# Designing a nanobody against a Chitinophaga response regulator

A leucine projecting from a helix is the hub of this binding site, with an aspartate nearby and a proline-containing loop alongside. The target is a response regulator transcription factor from Chitinophaga, possibly just one domain of it, and the binder is a 118-residue nanobody.

Target sequence: MKRILVIEDDLLMIHVVELIIQKEGHHADLAYNGKEAAMLLGTYDYDLVIADLKLPFPYLDDLSAQLRNQRARRPMPVILVLPAYFVMDSISSWFGMEAEEIIIRPFSPVELTSKIQALLN

Starting nanobody: EVQLVESGGGLVQPGGSLRLSCAASDYTLDDYAAGWYRQAPGKGREFVAAIFSFTFPYYADSVKGRFTISRDNSKNTVYLQMNSLRAEDTAVYYCAALVLEEKIEFYWGQGTQVTVSS

Every structure and binding effect described here comes from computation rather than measurement. Residues are numbered sequentially along each chain, not by an antibody scheme.

The hub leucine is target L12. At the start, it is surrounded by binder A33 in CDR1, Y37 in the framework, F52 in CDR2, and L98 and F106 in CDR3. CDR3 also runs along the target loop from P106 to P109. Each variant is made from, and compared with, the parent sequence, meaning the best design so far.

1. True or false: the L98→F variant binds the target less tightly than the parent sequence does. Result: True, it is predicted to bind far less tightly. In the parent, CDR3 residue L98 rests against target L12, M13 and V16. With phenylalanine there, no reliable bound arrangement emerges. The broad, rigid ring probably does not fit the space that leucine fills against the helix.

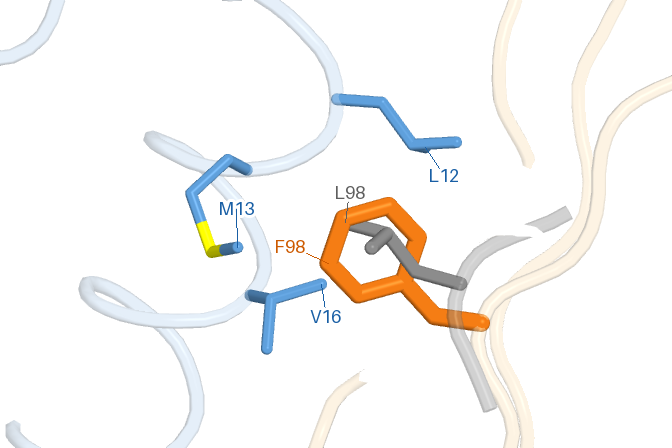
L98→F beside target L12, M13 and V16, with the old side chain in gray, the new one in orange and target residues in blue. Only one of the repeated predictions is pictured each time, with dashes for its possible hydrogen bonds; a bond that most other predictions lack is treated as absent in the text.

2. What happens to binding in the F52→W variant? Result: Predicted binding drops sharply. F52 in CDR2 lies against target L12 and H15, whereas the tryptophan variant cannot be placed on the target with confidence. Both side chains are aromatic, so the extra bulk is the likely problem.

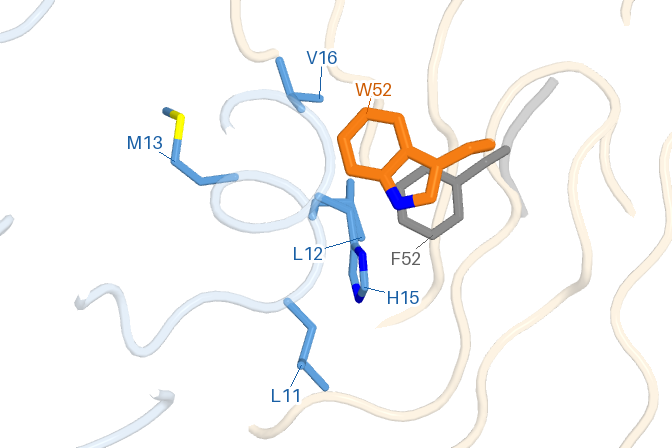
F52→W laid onto the earlier design's pose, with target L11, L12, M13, H15 and V16.

3. Good or bad for binding: F52→L? Result: Good, according to the prediction. Leucine keeps the contact with target H15, gives up L12 and picks up V16 and L19. A smaller, branched side chain seems to settle more readily than a ring into this nonpolar stretch of the helix. The variant becomes the parent sequence.

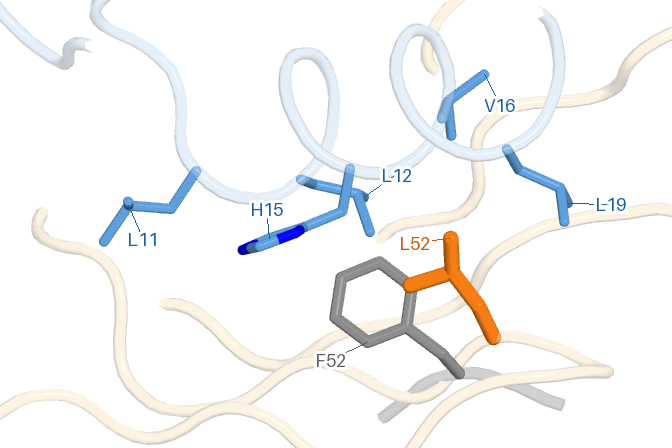
F52→L with target L11, L12, H15, V16 and L19.

4. Does L98→I weaken the interaction between the binder and the target? Result: No, the modelled interaction is essentially unaffected. Isoleucine touches target L12, M13 and V16 just as leucine does. The patch apparently accepts either branching pattern in a side chain of this size. With nothing gained, the parent keeps L98.

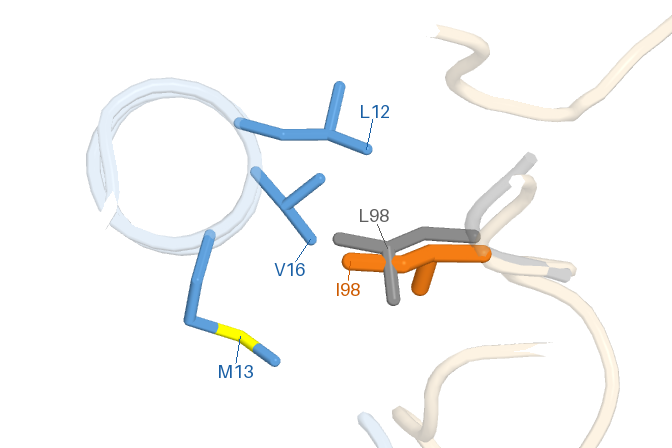
L98→I with target L12, M13 and V16.

5. Is the A34→V + Y58→T + L100→Y variant affinity-enhancing, affinity-reducing or neutral? Result: Strongly affinity-reducing in the prediction. In the parent, A34 in CDR1 only grazes target L12, Y58 in CDR2 leans on H15, and L100 in CDR3 meets V16. The variant has no convincing bound structure. Threonine may be too short at 58 or tyrosine too large at 100, but the effects cannot be separated.

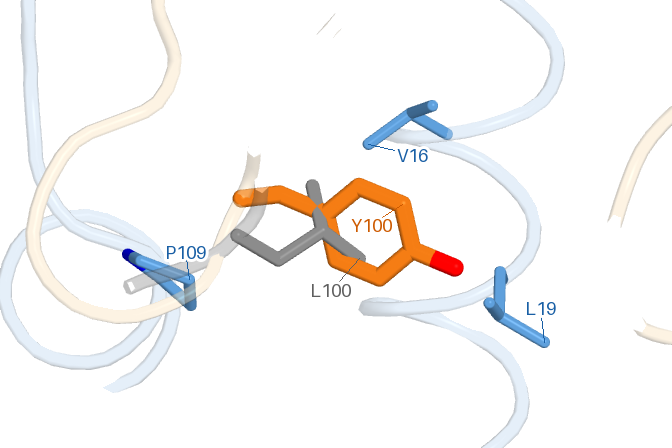
L100→Y with target V16, L19 and P109.

6. True or false: the A96→D variant binds less tightly than the parent sequence. Result: True, and the computed loss is large. A96, at the base of CDR3, sits just within reach of target L12, and with aspartate the complex is no longer dependably modelled. Burying a charge near that leucine probably costs hydration without offering a partner in return.

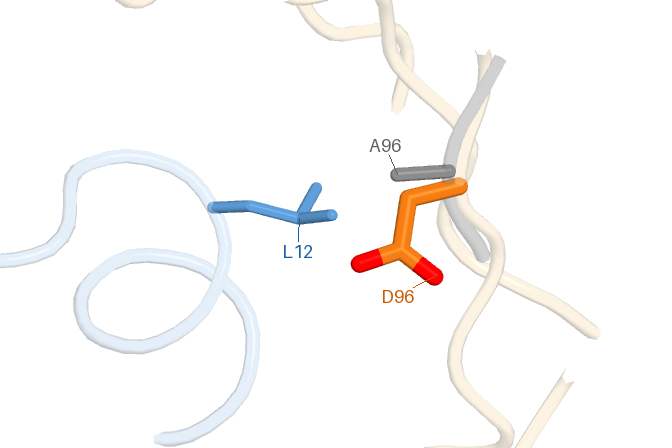
A96→D laid onto the earlier design's pose, beside target L12.

7. What happens to binding in the L52→N variant? Result: It is expected to fall steeply. Binder L52 covers target H15, V16 and L19, while the asparagine variant has no trustworthy placement. Asparagine is close to leucine in size, which suggests that its polar amide is what suits this largely nonpolar surface so poorly.

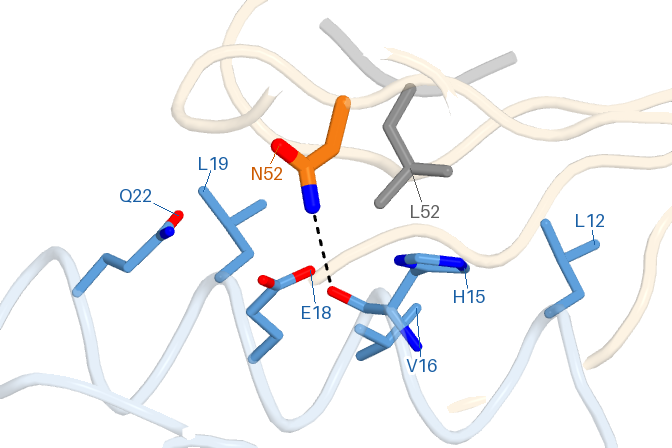
L52→N with target L12, H15, V16, E18, L19 and Q22.

8. Good or bad for binding: K103→P? Result: Bad, with weaker binding predicted. K103 in CDR3 lies along target P106 and F107 and forms a salt bridge with E111. Proline keeps the loop contacts but loses the salt bridge, and a new contact between binder E102 and target S108 does not make up the difference. The missing charge pair is the likely cause, though proline's constrained backbone may contribute.

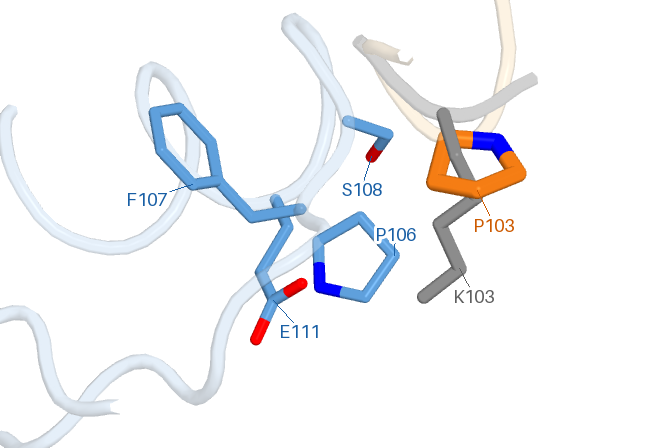
K103→P with target P106, F107, S108 and E111.

9. Does A34→F + L52→V + E102→F weaken the interaction? Result: No, the modelled interaction tightens. Valine at 52 retains target H15, V16 and L19. Like the residues they replace, F34 only brushes target L12, and F102 in CDR3 only skims F107, S108 and P109. Binder A50 gains a contact with L12, but the contacts do not show which substitution helps. All three are carried into the new parent sequence.

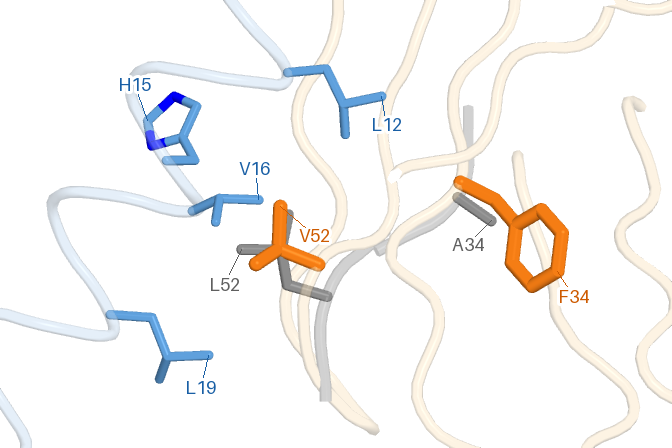
L52→V and A34→F with target L12, H15, V16 and L19.

10. Is L98→W + E105→M + F106→W affinity-enhancing, affinity-reducing or neutral? Result: Affinity-reducing, by a wide predicted margin. In the parent's CDR3, L98 meets target L12, M13 and V16, E105 meets P106, and F106 meets D10 and L12. No credible complex is obtained for the variant. Crowding at 98 would agree with the earlier L98→F result, although the other substitutions may share the blame.

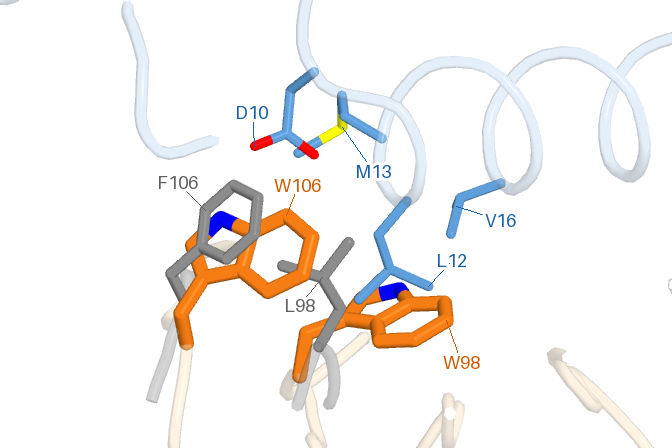
F106→W and L98→W with target D10, L12, M13 and V16.

11. True or false: the A50→F + K103→Y + I104→F variant binds less tightly than the parent sequence. Result: True, predicted binding is much weaker. The parent's A50 in CDR2 touches target L12, and K103 pairs with E111. Its I104 in CDR3 nestles among target M13, V16, F107 and P109, with a backbone hydrogen bond to F107. How the variant would sit is unresolved. Crowding at 50 and loss of the salt bridge are plausible causes, but neither is isolated here.

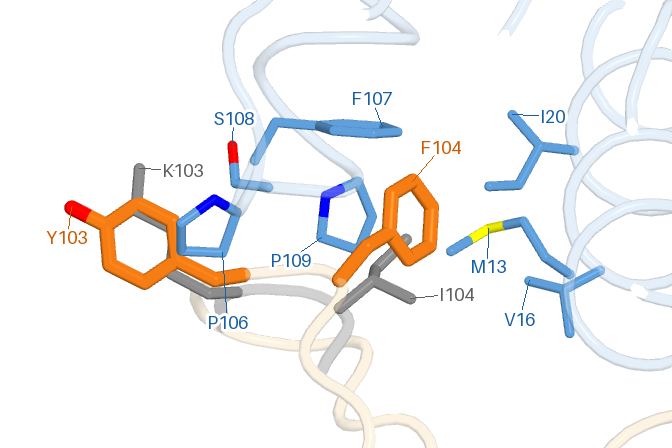
I104→F and K103→Y with target M13, V16, I20 and the loop from P106 to P109.

12. What happens to binding in the F56→D + F102→D + I104→D variant? Result: It is computed to go down a long way. In the parent, F56 in CDR2 has no consistent target contact and F102 is peripheral, while I104 fills the nonpolar space between the target's helix and loop. The variant yields no well-defined complex. A buried charge at 104 is the leading suspect, though the substitutions are only tested together.

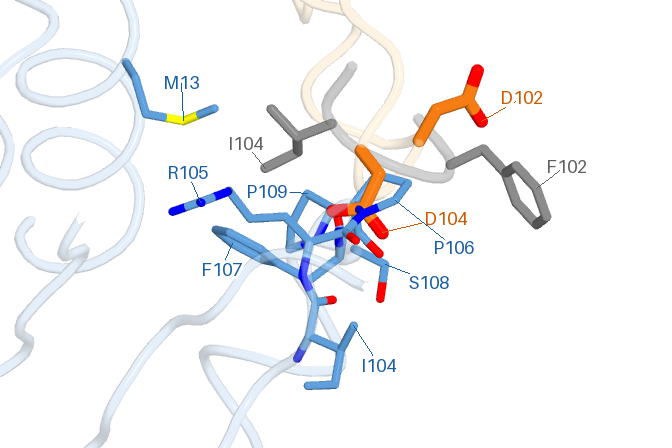
Binder I104→D and F102→D laid onto the earlier design's pose, with target M13 and the target's own residues I104 through P109.

13. Good or bad for binding: F34→L + G35→S + L100→A? Result: Very bad, by prediction. CDR1 residues F34 and G35 have only glancing contact with target L12, while L100 rests on V16. The variant's position on the target is uncertain. Alanine may leave V16 uncovered, or the CDR1 changes may disturb the nanobody's own packing.

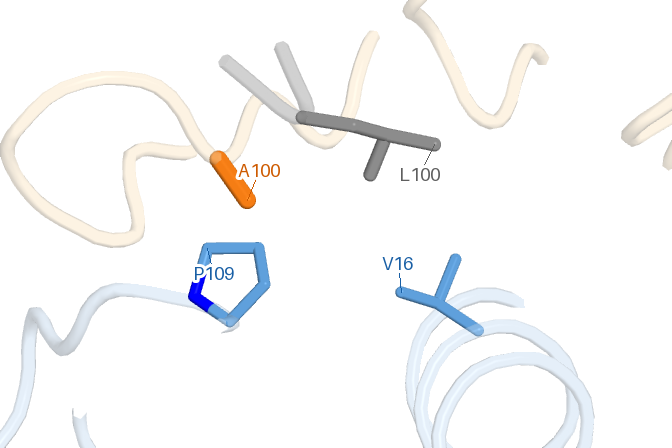
L100→A laid onto the earlier design's pose, with target V16 and P109.

14. Does A96→V + L98→M + E105→M weaken the interaction? Result: Yes, it is predicted to weaken it. V96 makes fuller contact with target L12 than alanine does, M98 still reaches L12, M13 and V16, and M105 still touches P106. These contacts do not explain the loss. Touching the same residues evidently does not guarantee an equally good fit.

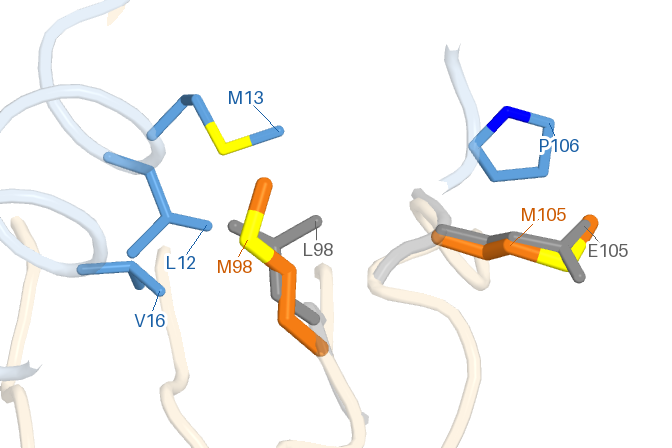
L98→M and E105→M with target L12, M13, V16 and P106.

15. Is the L100→I variant affinity-enhancing, affinity-reducing or neutral? Result: Neutral, as modelled. Both side chains rest on target V16, and their matching size and nonpolar character probably make them interchangeable here. The parent sequence retains L100.

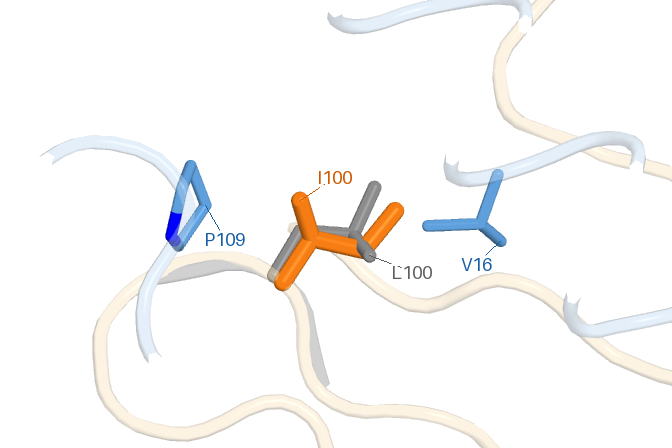
L100→I with target V16 and P109.

16. True or false: the Y58→L variant binds less tightly than the parent sequence. Result: True, its expected affinity is lower. Leucine still touches target H15, and binder A33 gains contact with L12, but binder V52 loses L19. The tyrosine ring may offer the histidine a better face and help hold CDR2 in place along the helix.

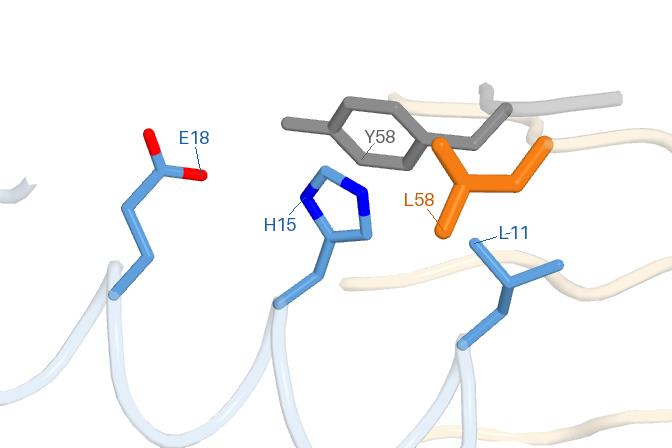
Y58→L with target L11, H15 and E18.

17. What happens to binding in the I104→Y variant? Result: It is predicted to stay about level. Tyrosine keeps the contacts with target M13, V16, F107 and P109, preserves the backbone hydrogen bond and also reaches I20. Elsewhere, binder A33 gains target L12 while binder L98 loses V16. There seems to be room for a ring, with gains and losses roughly cancelling. The substitution is not carried forward.

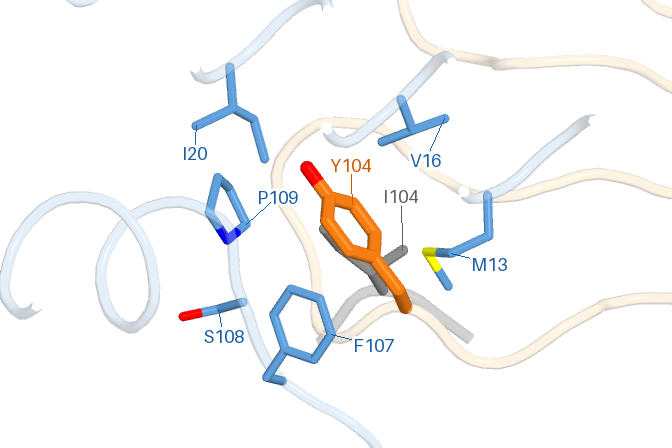
I104→Y with target M13, V16, I20, F107, S108 and P109.

18. Good or bad for binding: I104→L? Result: Good, with tighter binding computed. Leucine meets the same target residues, M13, V16, F107 and P109, and keeps the backbone hydrogen bond to F107. The contacts alone do not account for the gain, though branching farther from the backbone may give a more comfortable fit. This variant becomes the parent sequence.

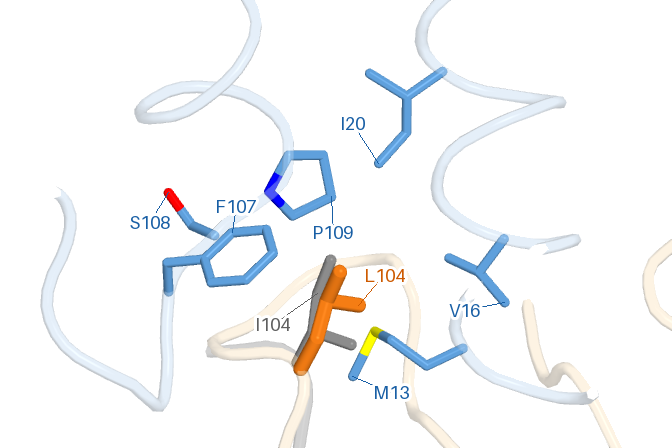
I104→L with target M13, V16, I20, F107, S108 and P109.

19. Does L100→N weaken the interaction? Result: Yes, the predicted interaction is far weaker. Binder L100 rests on target V16, whereas asparagine leaves V16 and touches P109 instead. Since isoleucine is tolerated here, the likely cost is the loss of nonpolar cover over V16.

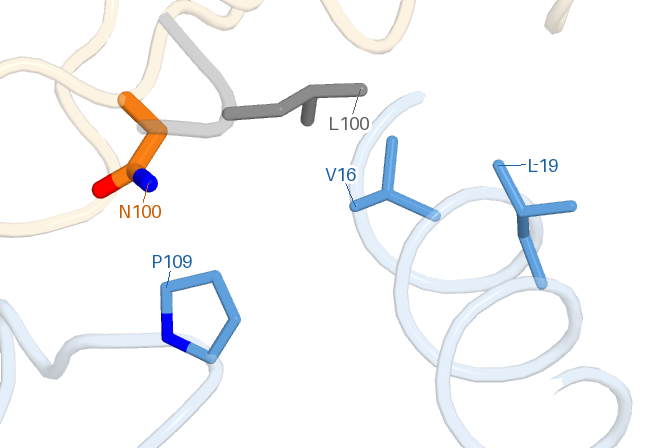
L100→N with target V16, L19 and P109.

The best design overall is variant 18, which differs from the start by A34→F + F52→V + E102→F + I104→L. It is predicted to bind far better than the starting nanobody, although confidence in its modelled interface is only moderate.

Final nanobody: EVQLVESGGGLVQPGGSLRLSCAASDYTLDDYAFGWYRQAPGKGREFVAAIVSFTFPYYADSVKGRFTISRDNSKNTVYLQMNSLRAEDTAVYYCAALVLEFKLEFYWGQGTQVTVSS

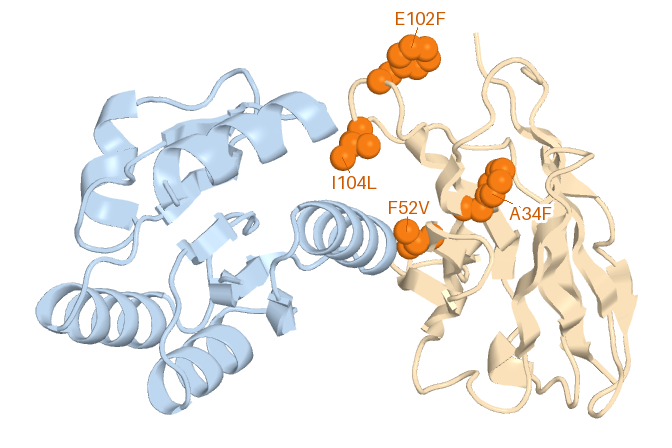
The whole final complex, with the target in pale blue, the binder in pale orange and the side chains that differ from the start as orange spheres.

For this target, the predictions favor medium-sized aliphatic side chains over the helix face formed by L12, M13, V16 and L19. Binder position 52 does better with leucine than phenylalanine, and valine serves within an improved combination. Positions 98 and 100 take leucine or isoleucine. At 104, which spans helix and loop and hydrogen-bonds to the backbone of target F107, leucine is preferred, with isoleucine and tyrosine acceptable.

Around that core, the predictions favor keeping binder K103 for its salt bridge to target E111, and Y58 against H15. The final model also places binder Y37 in a hydrogen bond with target D10, F47 on L11, A50 on L12, E105 on P106, and F106 across D10, L12 and M13. None of these is varied alone, so their needs are less certain, as are the separate contributions of binder F34 and F102.

The changes to avoid, on these predictions, are excess bulk against the helix (tryptophan at 52 or phenylalanine at 98), polar or charged groups on its nonpolar face (asparagine at 52 or 100, or aspartate at 96), and loss of the lysine at 103 or the tyrosine at 58.